Single replacements in a nanobody against a Trm112 family protein

The target is a Trm112 family protein from Ectothiorhodospiraceae: MDVDPKLLEILVCPLTTVSVRALDEARLLRLNRAIARRELRYHDGSVVEVPLDEALTTTDGRIVYRIDDGIPIMLIERAIPTEYMDNWW

The starting nanobody, numbered sequentially along its chain, is: QVQLVETGGGLVQTGGSLRLSCKASGRTSDVTKYGWFRQAPGKERDFVAKIYVADGDTTYADSVKGRFTISRDNASNMVYLLMNNLKPEDTAVYYCAARAWVLDPYSPPYLSDYWGQGTQVTVSS

The predicted pose of the binder on its target:
């Protein structure tokens, strides 16, 4: 990840103001499987169609933001809520 | 948003077979997966099987692997559970389930679950 760790300490979710951290590899894989199954949508309602290379998540794990070409896409409309994901069902 | 109606339950002897059907109606284009659950008296509702709409991939509870088969007919919006080699412990009310997007232009999208009324399966000794 090219994002400066000190920047991560001050970055906040534009929707909830919760701090963010790098999304781990295991969750990234699970999200990319959900993307392939059209089970992931942006806050604006559009389907996430492009797999995630890197991402940030809120520290409570509820919201994800994609990182494209080293740039975090920190826009409310491009927030990816993930609370509704449940692998047991 | 999505309505589910199960049919095909009944009484069957140990070792027998039964096929449950689930008719889905309403906003079925928003469904991402269908499943079957079951609930025996005094117990919690247990997962049985699921099928993903996008790729047709299936998952089964360990207790039913090799005996039960979930399938779907997209054209008719039917979901099936074929149950072979039934045992008394399979006795339960079986519920069809769907997970579907709830989309509203004024709210963030989310996935919600929808359930049928259930159909009784009784496996006699």
């Amino acid at each position: 990840m090219d994002v400066d760790p000190k920047l991560l300490e001050i970055l906040v979710c534009p929707l909830t103001t919760v701090s963010v951290r790098a999304l781990d590899e295991a969750r990234l894989l699970r999200l990319n499987r959900a993307i392939a199954r059209r089970e992931l949508r942006y806050h604006d309602g559009s389907v996430v169609e492009v797999p995630l290379d890197e991402a940030l998540t809120t520290t409570d794990g509820r919201i994800v933001y994609r990182i494209d070409d080293g740039i975090p896409i920190m826009l409310i409309e491009r927030a990816i809520p993930t609370e509704y994901m449940d692998n047991w069902w | 948003q999505v309505q589910l109606v199960e049919t095909g339950g009944g009484l069957v002897q140990t070792g027998g077979s039964l096929r449950l059907s689930c008719k889905a109606s309403g906003r079925t284009s928003d469904v991402t997966k269908y499943g079957w659950f079951r609930q025996a008296p005094g117990k919690e509702r247990d997962f049985v099987a699921k099928i993903y709409v996008a790729d047709g991939d299936t998952t089964y509870a360990d207790s039913v692997k090799g005996r039960f088969t979930i399938s779907r007919d997209n054209a008719s919006n039917m979901v099936y559970l074929l149950m072979n080699n039934l045992k008394p412990e399979d006795t339960a009310v079986y519920y069809c389930a769907a997970r579907a997007w709830v989309l509203d232009p004024y709210s963030p999208p989310y996935l919600s679950d929808y359930w049928g009324q259930g159909t009784q399966v009784t496996v006699s000794s």

Every structure here is computed, and every effect on binding is judged from those predicted complexes rather than measured.

The first variant, Leu111Arg in the binder's CDR3, is predicted to impair binding relative to the starting design. Leu111 rests against the ring of target Tyr84, and with arginine there the model finds no reliable placement for the nanobody. A compact hydrophobic side chain probably suits this aromatic surface better than a long, charged one. The starting design remains the current lead.

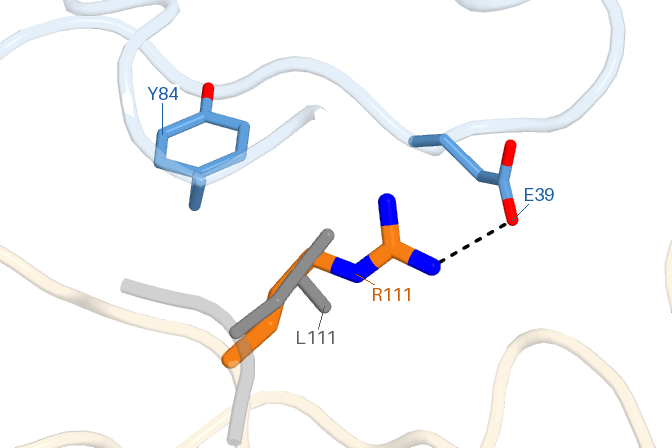
Leu111Arg is shown near target Glu39 and Tyr84, with the old side chain in gray, the new one in orange and target residues in blue. Dashes in these pictures mark polar contacts in a single prediction; only those that persist from model to model count as bonds in the text.

With Arg99Ser, also in CDR3, predicted binding is essentially unchanged. Arg99 lies against Trp89, the last residue of the target sequence, and the much smaller serine still touches it. Elsewhere, binder Lys33 loses its hydrogen bond to the Trp89 backbone. In this setting, the length and charge of arginine seem to bring little net benefit. The replacement is not carried forward.

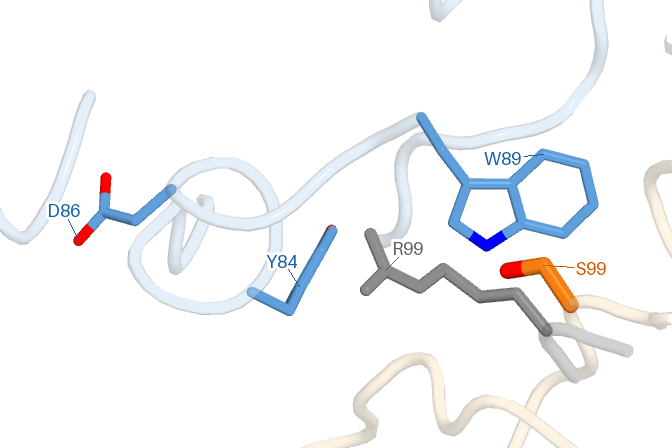
Arg99Ser is shown with target Tyr84, Asp86 and Trp89.

Trp101Phe in CDR3 makes the nanobody less likely to bind, by the model. Trp101 donates a hydrogen bond to the backbone of target Arg38 and nestles among Glu39, Leu40, Arg41 and Tyr84. The variant gives no dependable complex to inspect. Phenylalanine is still aromatic, but it is smaller and lacks the indole NH, so the loss may reflect less surface coverage, the missing hydrogen bond or both. Trp101 stays.

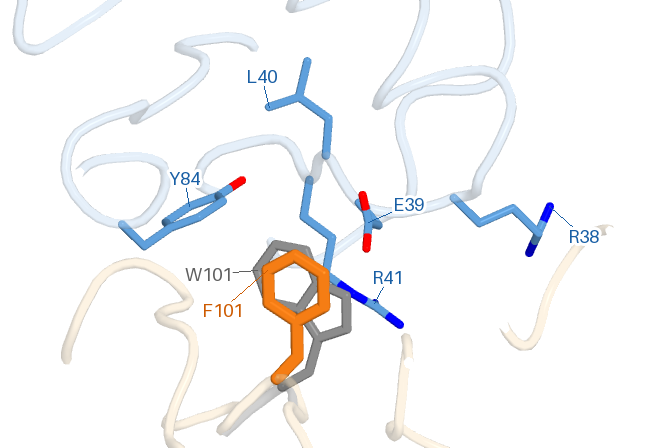
Trp101Phe is shown beside target Arg38, Glu39, Leu40, Arg41 and Tyr84.

Predicted affinity increases with Asp113Ser, near the end of CDR3. Asp113 both hydrogen-bonds to target Trp89 and leans against it, while serine keeps only the hydrogen bond. New contacts appear elsewhere in the loop: binder Arg99 hydrogen-bonds to the backbone of target Tyr84, and binder Leu111 reaches target Glu39. A small neutral hydroxyl appears sufficient for the polar contact, and removing the carboxylate may let the loop settle more closely on the target. This variant becomes the current lead.

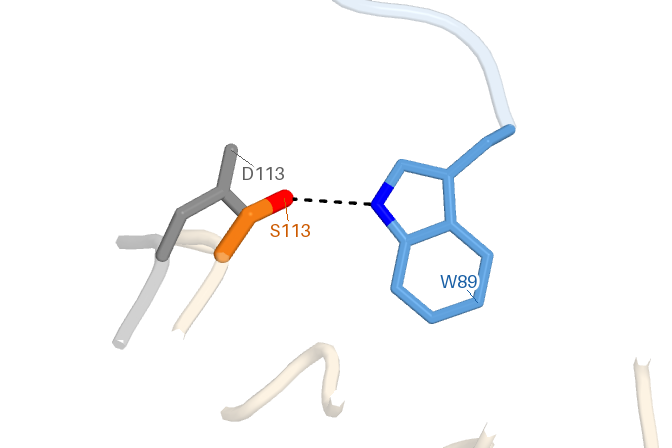
Asp113Ser is shown next to target Trp89.

On that background, Ala97Ile at the base of CDR3 is predicted to impair binding severely. The methyl group of Ala97 sits against target Trp89, which also touches Phe37 of the binder's framework. With isoleucine, the model cannot place the nanobody with any certainty. The likely cause is crowding, since a larger, branched side chain would take up room that the target's indole ring needs. Alanine is retained.

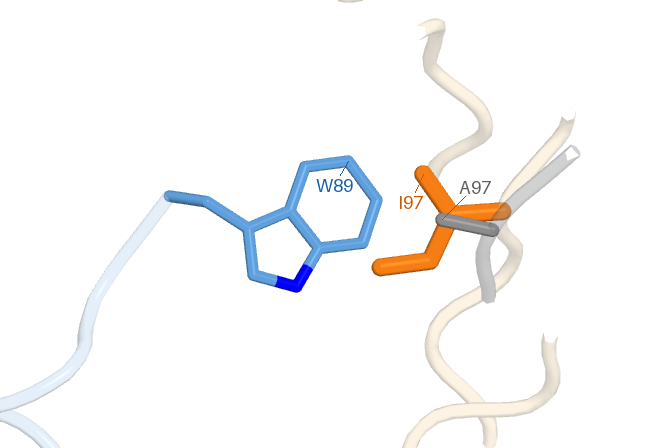
Ala97Ile is shown with target Trp89.

Lys33Tyr, in CDR1, leaves predicted binding greatly reduced. In the current lead, Lys33 forms a salt bridge with target Glu39 and a hydrogen bond to the Trp89 backbone, and its chain runs alongside both residues. No trustworthy arrangement emerges for the variant. Tyrosine cannot supply the positive charge, and its rigid ring may fit poorly where a flexible lysine reaches between target residues. The replacement is dropped.

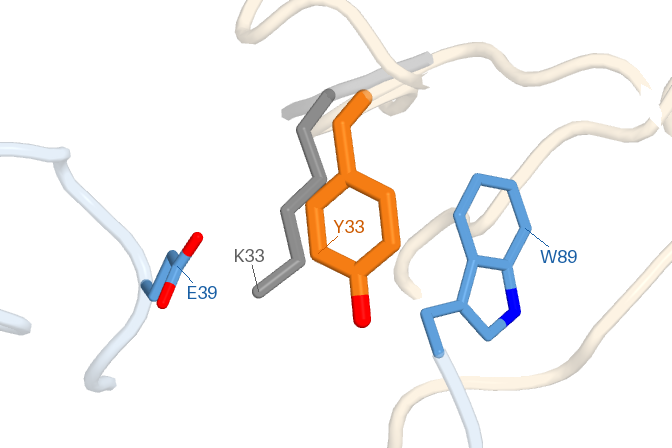
Lys33Tyr is shown with target Glu39 and Trp89.

The CDR3 variant Trp101Lys is far less likely to bind, by the model. Its position on the target is uncertain, whereas the tryptophan of the current lead covers target Glu39 to Arg41 and Tyr84 and bonds to the Arg38 backbone. Lysine can donate hydrogen bonds, but it has no broad, flat face and would bring a positive charge close to target Arg41. Together with the phenylalanine result, this suggests that the site favors the whole indole ring. The current lead stands.

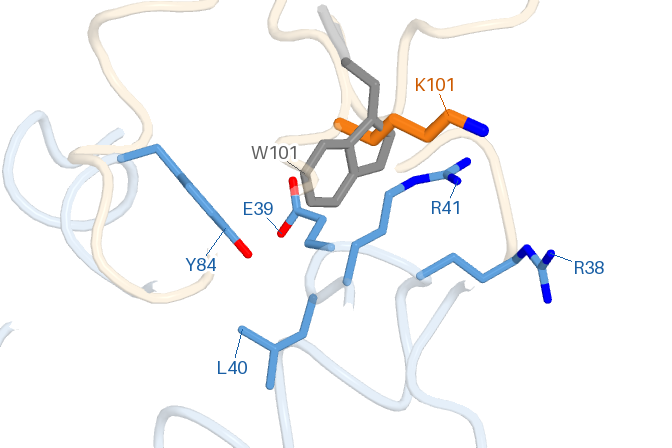
Trp101Lys is laid onto the earlier design's pose, with target Arg38, Glu39, Leu40, Arg41 and Tyr84.

Predicted affinity decreases sharply with Asp55Ser in CDR2. Asp55 makes a salt bridge with Arg37, on a helix of the target, and the serine variant yields no convincing complex. Serine is shorter and uncharged, so loss of the ion pair is the simplest explanation. The same exchange is favorable at binder position 113, but there the partner is a neutral tryptophan and a hydroxyl can keep the hydrogen bond. Asp55 is kept.

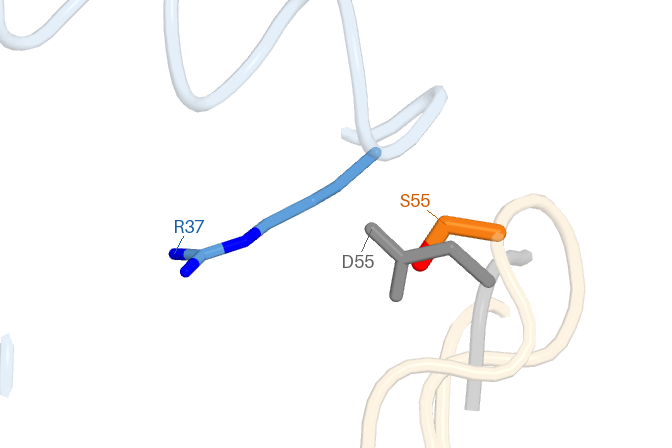
Asp55Ser is shown beside target Arg37.

Tyr52Arg, also in CDR2, is predicted to impair binding heavily. In the current lead, Tyr52 lies along target Arg37 and hydrogen-bonds to it. The variant's contacts cannot be read, because the model does not settle on a binding mode. Arginine would put a positive charge beside another and remove an aromatic surface that suits a guanidinium group, and either change could account for the result. Tyrosine remains in place.

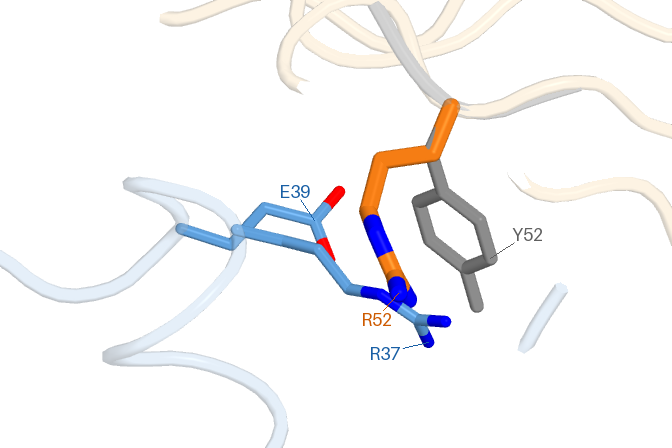
Tyr52Arg is laid onto the earlier design's pose, with target Arg37 and Glu39.

With Gly35Lys, at the end of CDR1, predicted binding is strongly reduced. Gly35 only grazes target Trp89, yet the lysine variant has no reliably modelled complex. Glycine may matter here for the space it leaves: a long side chain could intrude on the room for Trp89 or disturb the neighboring binder residues. A position with little direct contact can therefore still be tightly constrained. The variant is set aside.

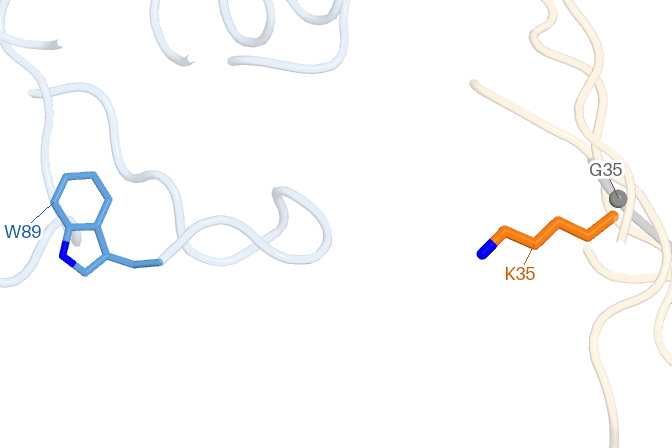
Gly35Lys is shown near target Trp89.

The neighboring CDR1 replacement, Tyr34Val, makes the nanobody less likely to bind, by the model. Tyrosine and valine both make only marginal contact with target Trp89, so the contacts do not explain the decrease. An indirect role for the ring in supporting the binder's loops is possible. The current lead keeps Tyr34.

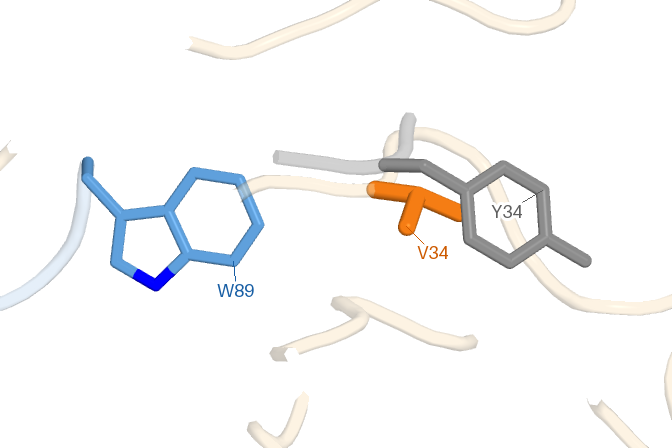
Tyr34Val is shown with target Trp89.

Leu111Val in CDR3 brings a large decrease in predicted affinity. In the current lead, Leu111 touches both Glu39 and Tyr84 of the target, and with valine the docking becomes uncertain. Valine is hydrophobic too, but it is shorter and branches closer to the backbone, so it may fail to span these residues. Since arginine also fares poorly here, the site seems to need leucine's reach and shape as well as its nonpolar character. Leucine stays.

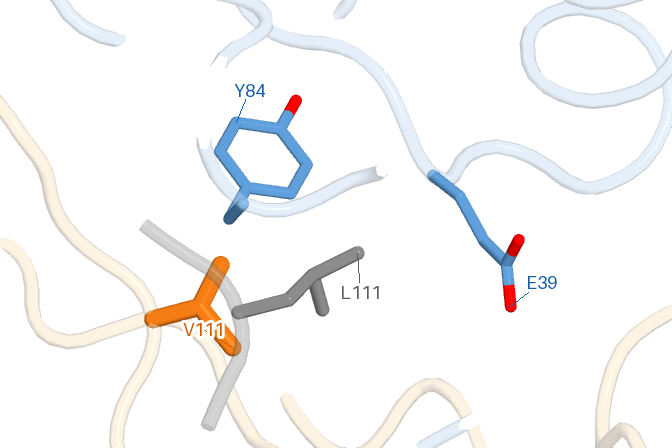
Leu111Val is shown beside target Glu39 and Tyr84.

By the model, the CDR1 variant Gly35Arg is much less likely to bind. The faint contact between Gly35 and target Trp89 gives way to a complex too uncertain to interpret, as it does with lysine. Both results fit a shortage of space. However, both side chains are long and positive, so size cannot be separated from charge. Glycine is retained.

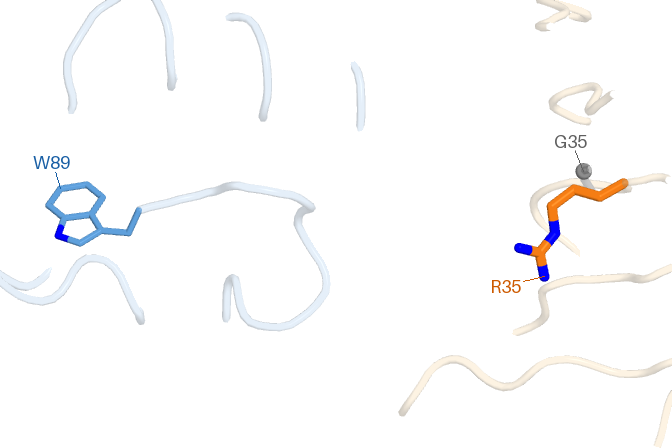
Gly35Arg is shown near target Trp89.

Trp101Gln in CDR3 is predicted to impair binding greatly. Glutamine's amide could in principle replace the hydrogen bond from tryptophan to the backbone of target Arg38, but the model offers no credible bound arrangement. Because glutamine is neutral, charge repulsion cannot be the common cause of the losses at this position. Phenylalanine, lysine and glutamine all lack the combination of a large aromatic face and a hydrogen-bond donor, which is probably what matters. The current lead is unchanged.

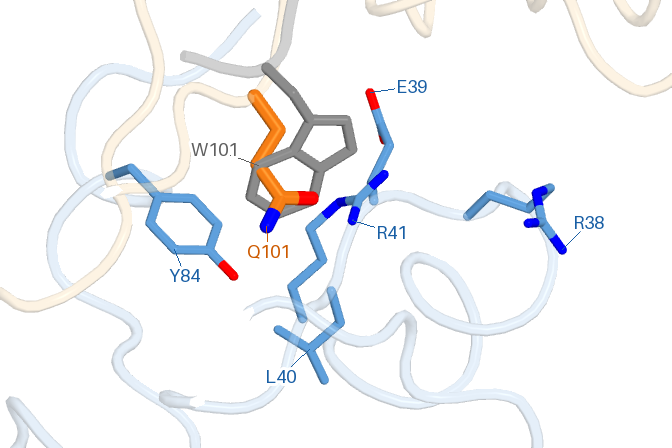
Trp101Gln is laid onto the earlier design's pose, with target Arg38, Glu39, Leu40, Arg41 and Tyr84.

Predicted binding is improved by Pro108Ser in CDR3. Pro108 simply rests against His43, in a loop of the target, whereas serine hydrogen-bonds to His43 and touches target Pro81. The adjacent binder Pro109 also gains contact with target Tyr42. A small polar residue offers the histidine a partner that proline's ring cannot, and the freer backbone may help the loop adjust. This variant, Pro108Ser/Asp113Ser relative to the start, becomes the current lead.

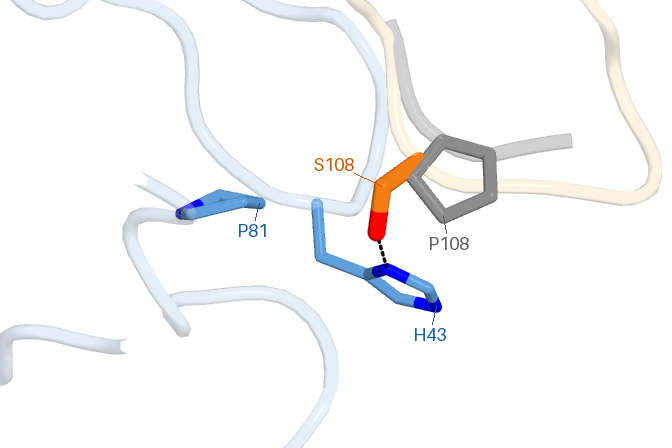
Pro108Ser is shown with target His43 and Pro81.

When Arg99Ser is made in CDR3 of this lead, predicted affinity increases greatly. Arg99 hydrogen-bonds to the backbone of target Tyr84 and lies against Trp89. Serine keeps only the Trp89 contact, and binder Lys33 no longer touches target Trp88, so the contacts do not explain the gain. The same replacement is neutral in the starting design, which shows that its effect depends on the surrounding sequence. One possibility is that arginine's charge becomes a burden once Asp113 is gone, but Pro108Ser is also present, and no variant separates their influence. Ser99 is carried forward.

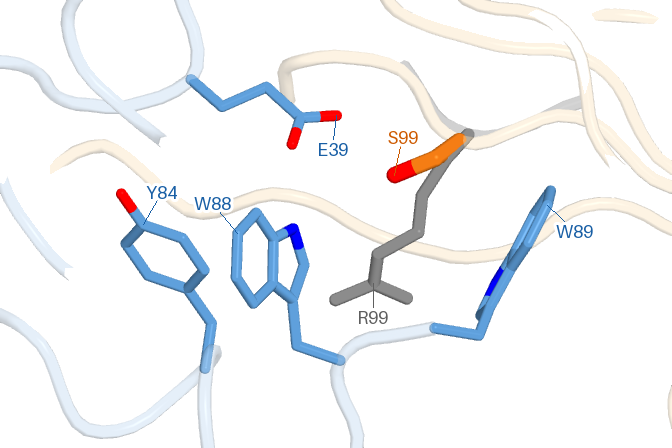
Arg99Ser is shown with target Glu39, Tyr84, Trp88 and Trp89.

The best design overall is Arg99Ser/Pro108Ser/Asp113Ser, with every replacement in CDR3. Its interface is modelled with confidence, and its predicted binding is greatly improved over the start.

Its sequence is: QVQLVETGGGLVQTGGSLRLSCKASGRTSDVTKYGWFRQAPGKERDFVAKIYVADGDTTYADSVKGRFTISRDNASNMVYLLMNNLKPEDTAVYYCAASAWVLDPYSSPYLSSYWGQGTQVTVSS

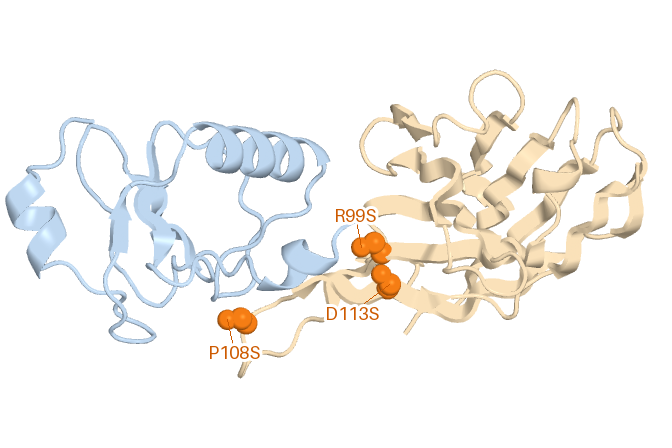
The whole final complex is shown with the target in pale blue, the binder in pale orange and the side chains of Arg99Ser/Pro108Ser/Asp113Ser as orange spheres.

For this target, the predictions favor a binder that surrounds Trp89 while leaving it room. Binder Phe37, Ala97 and Ser99 line that site, Ser113 hydrogen-bonds to the tryptophan, Lys50 bonds to its backbone, and Gly35 appears to keep space open. They also favor complementary charges: binder Asp55 and Asp57 pair with target Arg37, with Tyr52 and Ala54 alongside, while binder Lys33 pairs with target Glu39, supported by a hydrogen bond from Thr32.

Across target Arg38 to Arg41 and Tyr84, the preferred binder residues are tryptophan at 101, with its broad ring and hydrogen-bond donor, and leucine at 111, with its nonpolar reach. Binder Leu103, Pro109 and Tyr110 extend this surface, though they are not varied here. Small, neutral serine is favored at binder position 108, facing target His43, at 113, and at 99 once the other two serines are present. The predictions argue against added bulk at binder position 97, long positive side chains at 35, removing the charge at 33 or 55, arginine at 52 or 111, valine at 34 or 111, and giving up the indole at 101.